# Editing a minibinder against a Pseudomonas HNH endonuclease motif protein

The target is an HNH endonuclease signature motif containing protein from Pseudomonas, possibly a single domain of it.

Target sequence: MAVLQRAQYRCERCTESRTFPGFLDVHHMLGAELSDRFYNCVALCPNCHREAHYGENRDELNKQLLAYALQFRA

Starting minibinder: SLLSHVDKLSRIADRFARIAKTKEDKRLVKRSRKIIRKIKRLIKSGKDHKREKMRLAEELMETMMDFINANGLSQAEVVSTIWNIHTILNNQ

A model of the two together, with the target as the first chain:
Amino acid sequence: MAVLQRAQYRCERCTESRTFPGFLDVHHMLGAELSDRFYNCVALCPNCHREAHYGENRDELNKQLLAYALQFRA
Amino acid sequence: SLLSHVDKLSRIADRFARIAKTKEDKRLVKRSRKIIRKIKRLIKSGKDHKREKMRLAEELMETMMDFINANGLSQAEVVSTIWNIHTILNNQ
């Protein structure tokens, strides 16, 4: 909930949005088992979410997303 | 290797110790070093402690980020190193 509100319901990587619920996924860079902390979560559209899991550049993408999310730590 | 990344965080913590000014700064450095020692012991044990190593790596990241934020330092090196540790542990 809070992550989607922070994202203004837009993908935090590509800014895509839709009006229907469930378009955005909450992605856990360090794994959901370890933390549901605000800084471990980003809102991603399905394309970016799959890229973060399976893309050729997934390591660099996840580092960038984690650095982005850490600005909301506090 | 996993140990090499943890050693890098140890060197960063040593640099934090030189910067530390406040009582809280010094507490964060002490805590960071304690967590680093725990992770190294688990690595050197040779036993599969994947979940505990991951839990400690997260706690280490949080502790080092508190220091970074309190002192206006760049987060890039710590974030990259923690991500590399996470990736290695997930592949075990």
């Amino acid at each position: 909930m809070a992550v989607l509100q922070r994202a203004q319901y837009r993908c935090e990587r590509c800014t895509e949005s839709r009006t229907f619920p469930g378009f955005l996924d909450v992605h856990h860079m360090l794994g959901a088992e370890l933390s549901d902390r605000f800084y471990n979560c980003v809102a991603l559209c399905p394309n970016c979410h799959r890229e973060a899991h399976y893309g050729e550049n997934r390591d660099e993408l996840n580092k960038q997303l984690l650095a982005y999310a850490l600005q909301f730590r506090a | 290797s996993l140990l090499s990344h943890v050693d890098k965080l140890s060197r960063i913590a040593d640099r934090f110790a030189r910067i530390a000014k406040t009582k809280e700064d010094k507490r964060l450095v002490k805590r960071s070093r304690k967590i680093i020692r725990k992770i190294k012991r688990l690595i050197k044990s040779g036993k599969d402690h994947k979940r505990e190593k991951m839990r400690l790596a997260e706690e280490l990241m949080e502790t080092m980020m508190d220091f970074i934020n309190a002192n206006g330092l760049s987060q890039a090196e710590v974030v990259s190193t923690i991500w590399n540790i996470h990736t290695i542990l997930n592949n075990q």

All structures and effects on binding here are computed rather than measured, so they may be mistaken.

## 1. E58A

E58A outperforms the starting design in silico and becomes the best design so far. The starting design cannot be placed reliably on the target, so the old glutamate's contacts are unknown. The new alanine, in binder helix 3, rests against L34 in a target loop. A small nonpolar side chain probably suits this leucine better than a charged one that prefers to stay in water.

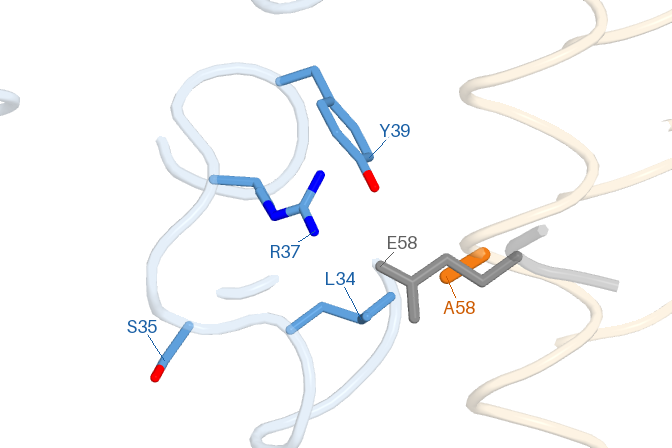
E58A near target L34, S35, R37 and Y39, with the old side chain in gray, the new one in orange and target residues in blue. Only one of the repeated predictions is pictured each time, with dashes for its possible hydrogen bonds; the description keeps to bonds found in a majority of the models.

## 2. M61Y+D66S+W83L

This variant underperforms by a wide margin in silico and is dropped. Before the edits, binder M61 lies against target L30, Y39, L66 and L70, and binder D66 forms a salt bridge with target R73. W83, in binder helix 4, covers target M29, L30, D59, N62 and K63 and hydrogen-bonds to D59. Afterward, no dependable binding mode emerges. All the edits disturb interface residues, so this variant cannot show which is responsible.

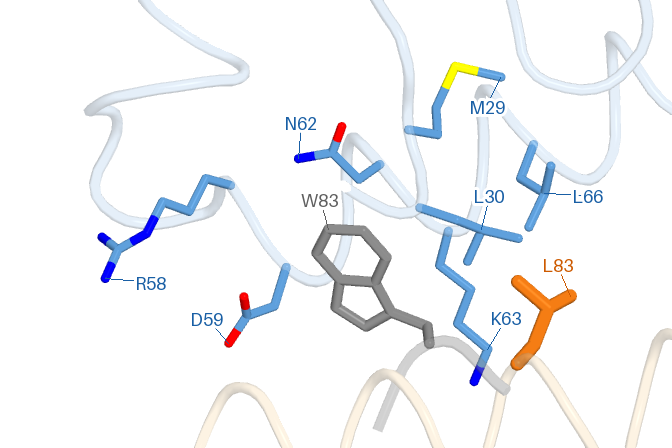
W83L with target M29, L30, R58, D59, N62, K63 and L66.

## 3. N69G

N69G leaves predicted affinity essentially unchanged and is not kept. The asparagine in binder helix 3 only grazes target R73, as does the glycine, while binder M65 gains contact with that arginine. The neutral amide seems to contribute little.

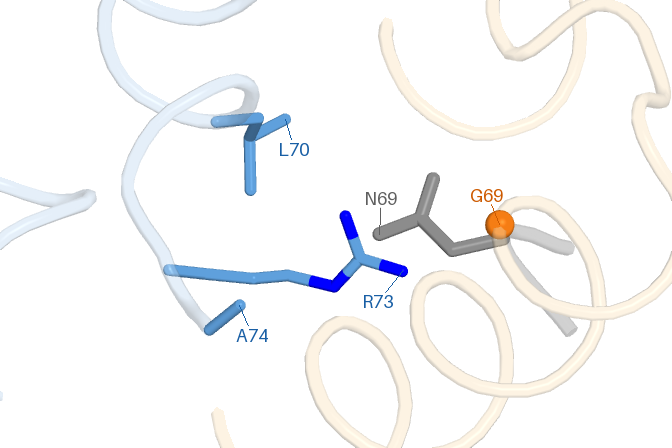
N69G beside target L70, R73 and A74.

## 4. E62R

E62R is expected to reduce affinity and is discarded. Binder E62, in helix 3, forms salt bridges with target R37 and R73 and a hydrogen bond with Y39. With arginine there, the binder's placement becomes uncertain. The likely cause is that reversing the charge turns attraction to the target's arginines into repulsion.

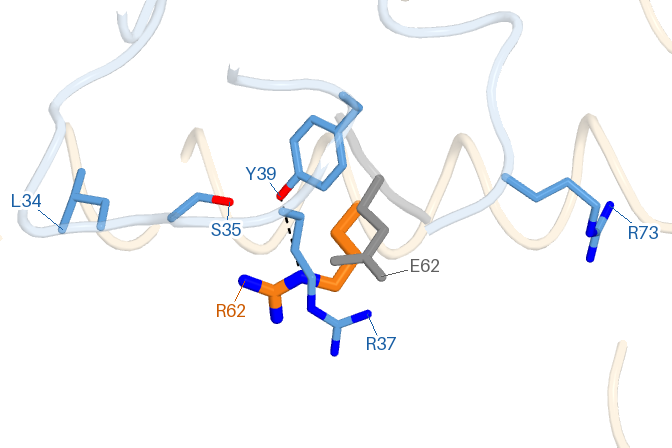
E62R among target L34, S35, R37, Y39 and R73.

## 5. V79D

V79D underperforms severely in silico, so valine stays. This helix 4 residue of the binder makes a hydrophobic contact with target L66, and the aspartate variant has no trustworthy docked arrangement. Pressing a carboxylate against leucine would strip away its water without offering a polar partner, which plausibly explains the loss.

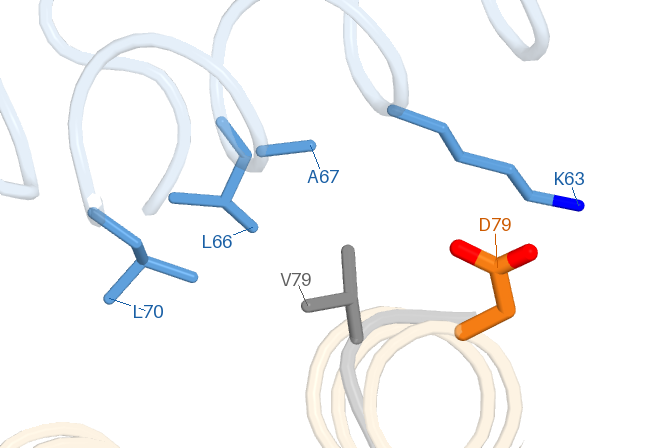
V79D, laid onto the earlier design's pose, with target K63, L66, A67 and L70.

## 6. M54Y

M54Y performs about as well in silico as the best design so far and is set aside. The methionine in binder helix 3 brushes target L30 and E33, whereas tyrosine settles against L34. Elsewhere, binder W83 loses its hydrogen bond to target D59. The gain and loss may cancel, or position 54 may simply matter little.

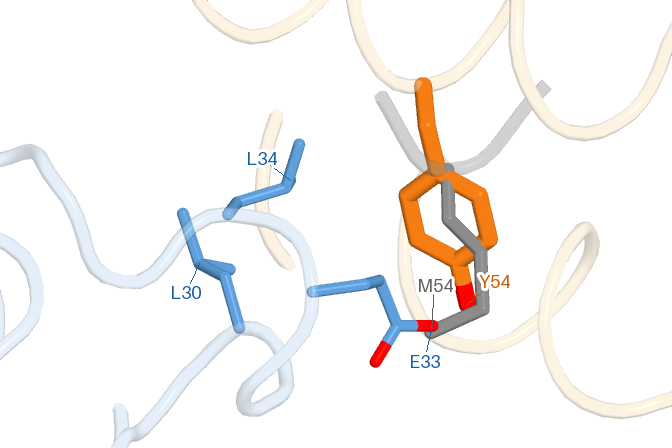
M54Y near target L30, E33 and L34.

## 7. H86L

H86L is expected to enhance affinity and is carried forward. The histidine in binder helix 4 touches target L30 and hydrogen-bonds to the backbone of M29. Leucine gives up that bond but reaches both L30 and L34, suggesting that nonpolar coverage of these loop leucines is worth more.

Contacts shift in helix 3 as well. Binder M54 meets target E33, and binder R55 forms a salt bridge with target D36, though it also approaches the like-charged R37.

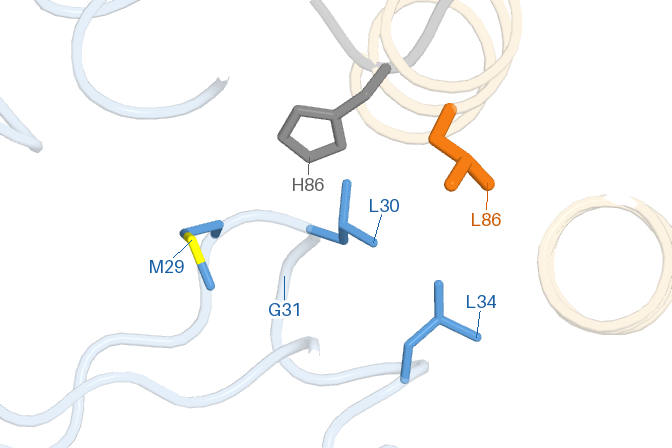
H86L with target M29, L30, G31 and L34.

## 8. W83Y

W83Y strongly outperforms the best design so far in silico and replaces it. The binder's tryptophan spans target M29, L30, D59, N62 and K63. Tyrosine keeps the hydrogen bond to D59 and the contacts with D59, N62 and K63, but lets go of M29 and L30. Binder S80 now also lies against target K63.

The slimmer ring may let helix 4 sit more comfortably against this polar stretch of target helix, although the contacts alone do not explain so large a gain.

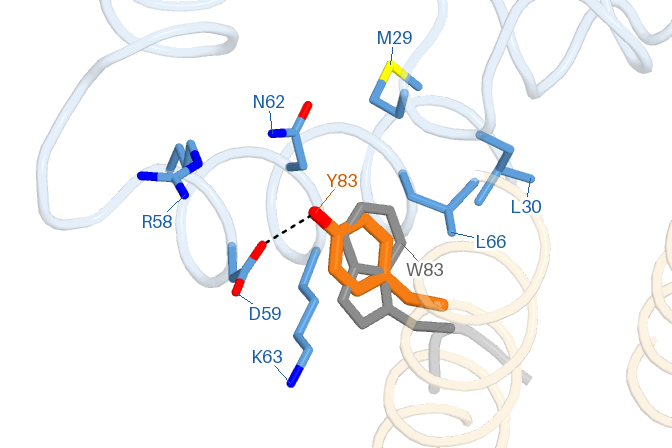
W83Y with target M29, L30, R58, D59, N62, K63 and L66.

## 9. K8E

K8E makes no appreciable difference to predicted affinity and is not adopted. Neither lysine nor glutamate at this position in binder helix 1 engages the target consistently, which probably explains why a charge reversal is tolerated. A hydrogen bond appears between binder N90 and the backbone of target L30, with no evident benefit.

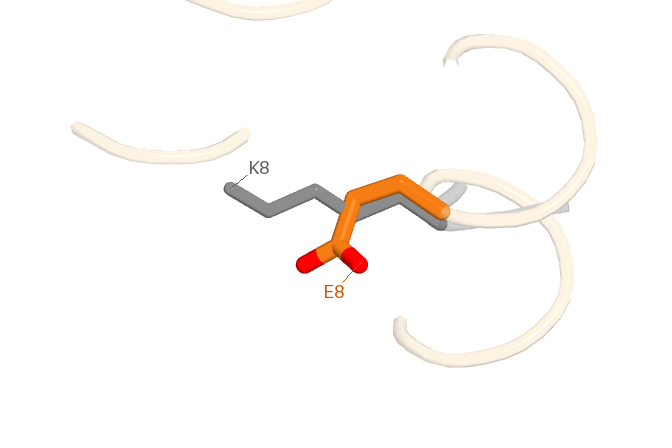
K8E, with no target residue close enough to be drawn.

## 10. Q75I

With Q75I, computed performance stays level, and glutamine is retained. Q75, in binder helix 4, hydrogen-bonds to the backbone of target A67, while isoleucine makes a nonpolar contact with the same residue. The two interactions appear to be of similar value.

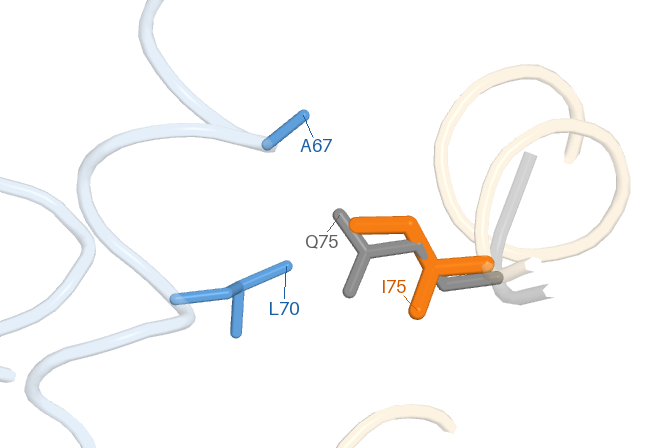
Q75I beside target A67 and L70.

## 11. K8Q+I12V+L86F

Together, these edits are expected to enhance affinity, and all are carried forward. Binder positions 8 and 12, in helix 1, make no lasting contact with the target before or after. At position 86, phenylalanine lies against target L30 and L34 just as leucine does, and binder N90 gains a hydrogen bond to the backbone of L30.

A broader ring could cover those leucines more fully, but no variant isolates L86F, so the credit belongs to the group. The N90 bond is a doubtful explanation by itself, since it also appears with K8E.

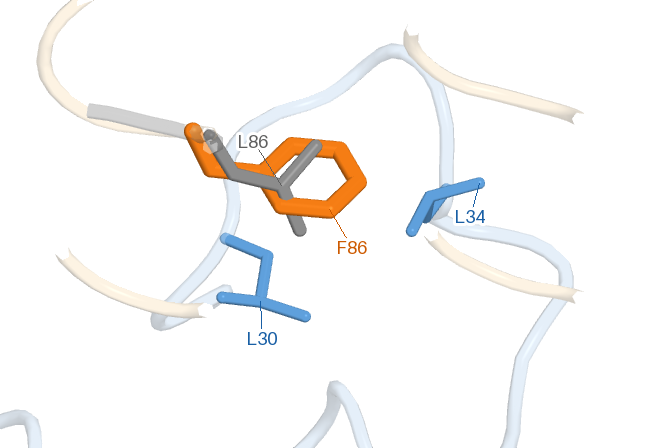
L86F against target L30 and L34.

## 12. E59D

E59D neither raises nor lowers predicted affinity noticeably, and it is left out. The glutamate in binder helix 3 has no persistent target partner, while aspartate forms a salt bridge with target R37. Salt bridges exposed to water often yield little net energy, which may be the case here.

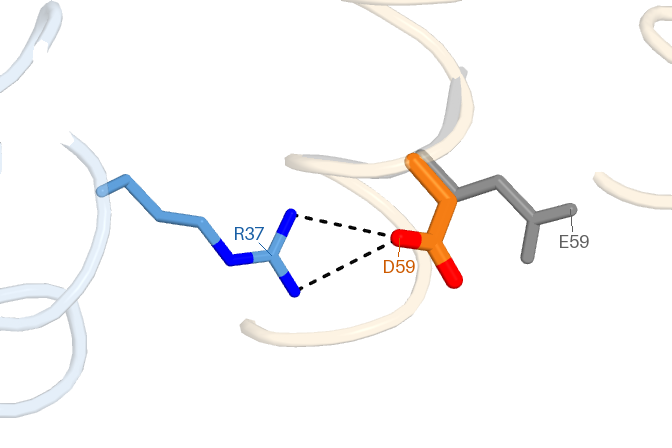
E59D near target R37.

## 13. A58L+M61Q+Y83K

This combination is expected to reduce affinity sharply and is rejected. In the best design so far, binder A58 touches target L34, M61 touches Y39 and L70, and Y83 sits against D59, N62 and K63 with a hydrogen bond to D59. The variant has no reliable placement.

Leucine might crowd L34, glutamine brings polarity to a hydrophobic patch, and lysine replaces a ring with a positive charge near target K63. Any of these could contribute.

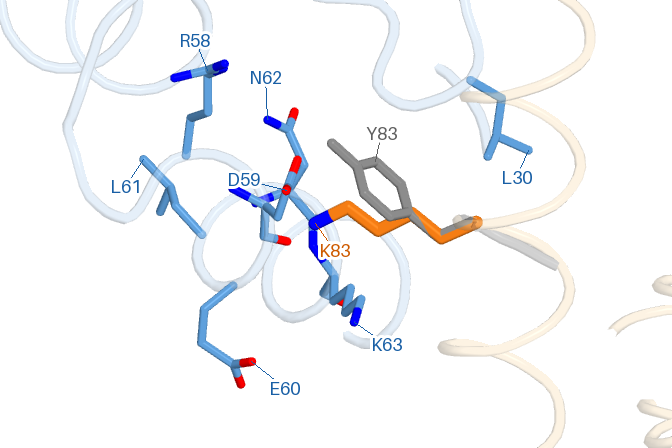
Y83K, laid onto the earlier design's pose, with target L30, R58, D59, E60, L61, N62 and K63.

## 14. M61N

M61N underperforms badly in silico and is not kept. The binder's methionine reaches target Y39 and L70, but with asparagine the complex can no longer be modelled with confidence. A short, polar amide is probably a poor substitute for a long, flexible, nonpolar chain on this surface.

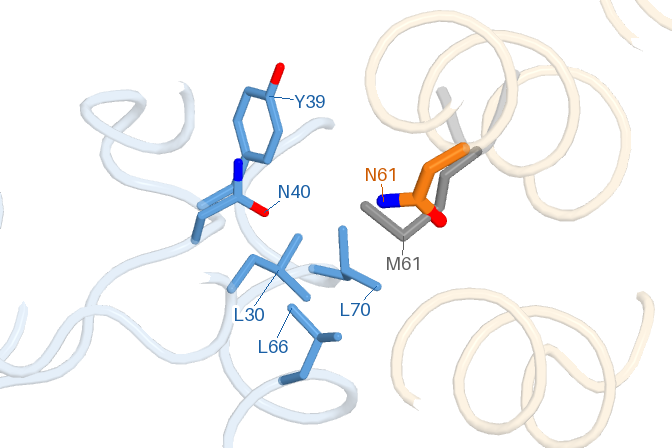
M61N with target L30, Y39, N40, L66 and L70.

## 15. M54G+E62D+N69D

This variant outperforms the best design so far in silico and takes its place. All its edits lie in binder helix 3. M54 leans on target E33, whereas glycine only skims L34. D62 preserves the glutamate's salt bridge to target R37 and hydrogen bond to Y39, but loses its close packing with Y39 and its contacts with R73. Position 69 goes from having no stable partner to forming a salt bridge with R73.

Elsewhere, binder K50 pairs with target E33 and touches L34, and binder M65 gains a backbone hydrogen bond to R73. Binder R55 loses its bonds to target E33 and D36 but also escapes the like charge of R37. Better charge matching may underlie the gain, though no single edit can be credited.

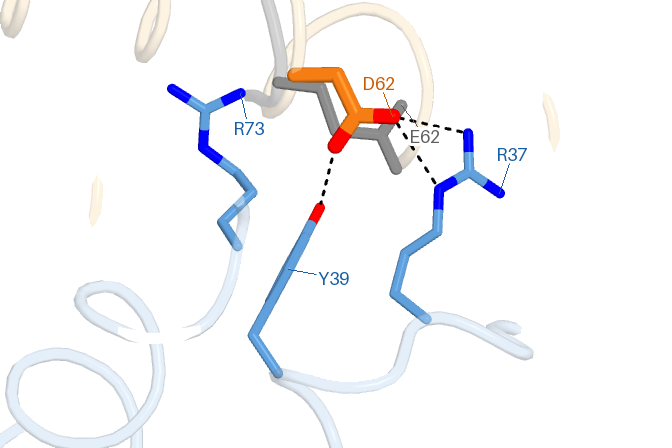
E62D with target R37, Y39 and R73.

## 16. M61Y

M61Y is expected to reduce affinity greatly, so methionine remains. Binder M61 fits against target Y39, L66 and L70. Tyrosine keeps L70 and reaches L30, but loses Y39 and L66. Binder Q75 also loses its hydrogen bond to target A67, and F86 its contact with S35. A new salt bridge from binder D62 to target R73 and a contact from I82 to L30 do not compensate.

The rigid ring probably shifts the binder out of its fit. Alongside M61N, this suggests that both shape and nonpolar character matter here. M61Y might also have been enough to cause the loss in variant 2.

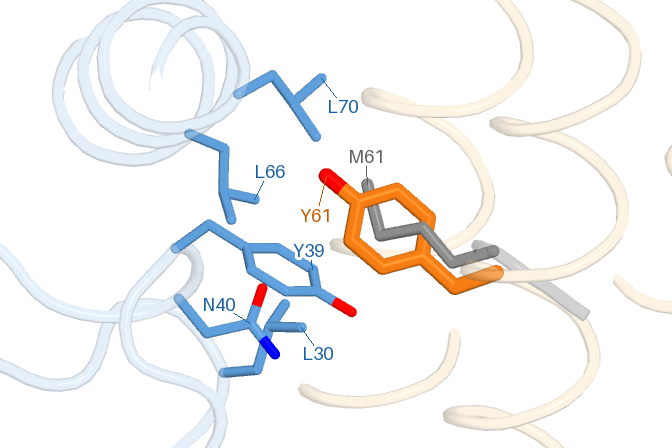
M61Y with target L30, Y39, N40, L66 and L70.

## 17. Q75I

On the updated design, Q75I is again neutral in silico and is not adopted. As before, the binder trades a hydrogen bond to the backbone of target A67 for a nonpolar contact with that residue. The repeat supports the view that either chemistry serves here.

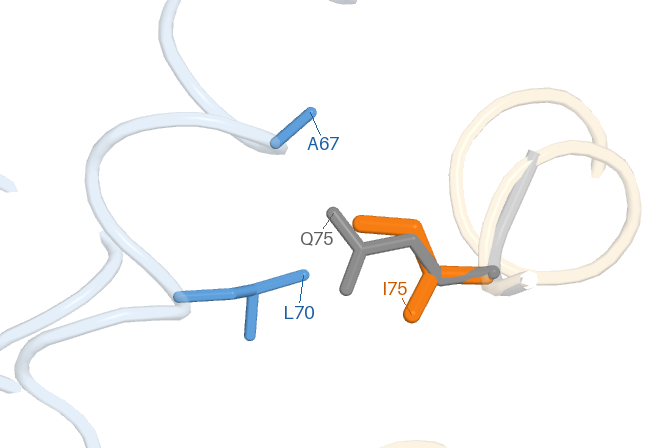
Q75I near target A67 and L70.

## 18. E59Q

Predicted affinity holds steady with E59Q, and the edit is not taken up. Glutamate and glutamine at this binder position both make only glancing contact with target R37. Together with E59D, this suggests that a negative charge here adds little.

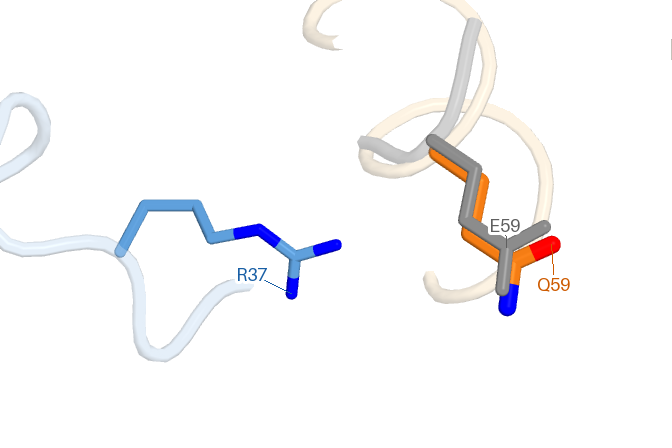
E59Q beside target R37.

## The final design and what the target wants

The best design overall is variant 15, which differs from the start by K8Q+I12V+M54G+A58, D62, D69, Y83 and F86 in place of the original residues; written out in full, its edits are K8Q+I12V+M54G+E58A+E62D+N69D+W83Y+H86F. It far outperforms the starting design in silico, and its interface is predicted with confidence.

Final sequence: SLLSHVDQLSRVADRFARIAKTKEDKRLVKRSRKIIRKIKRLIKSGKDHKREKGRLAAELMDTMMDFIDANGLSQAEVVSTIYNIFTILNNQ

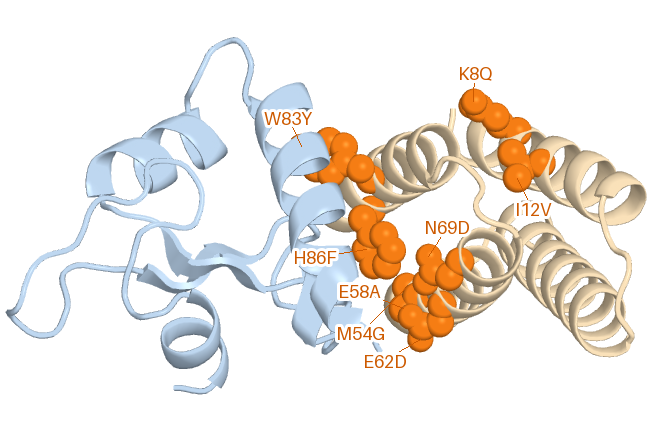
The whole final complex, with the target in pale blue, the binder in pale orange and side chains that differ from the start as orange spheres.

The predictions favor a binder that uses helices 3 and 4 to cover the target's hydrophobic surfaces and match the nearby charges. Binder M61 and V79, joined by M65, cover the patch formed by target Y39, L66 and L70. Position 61 does best with flexible, nonpolar methionine, and position 79 with valine rather than aspartate. The target's loop leucines, L30 and L34, favor a nonpolar residue at binder position 86, either leucine or phenylalanine. Alanine is preferred to glutamate at 58, and binder L89 also touches L34.

At binder position 83, the predictions strongly favor tyrosine over tryptophan, with its ring against target N62 and K63 and a hydrogen bond to D59. Target R37 and R73 call for acidic partners, supplied by binder D62, D66 and D69, while binder K50 pairs with target E33. Hydrogen bonds from binder Q75, S80 and N90 complete the interface, and positions 8, 54, 59 and 75 tolerate the substitutions tried.

The changes to avoid, by these predictions, are a short polar residue or bulky ring at 61, a positive charge at 62 and a negative charge at 79. Both variants that remove the aromatic ring at 83 also fare very poorly in silico, though each carries other edits.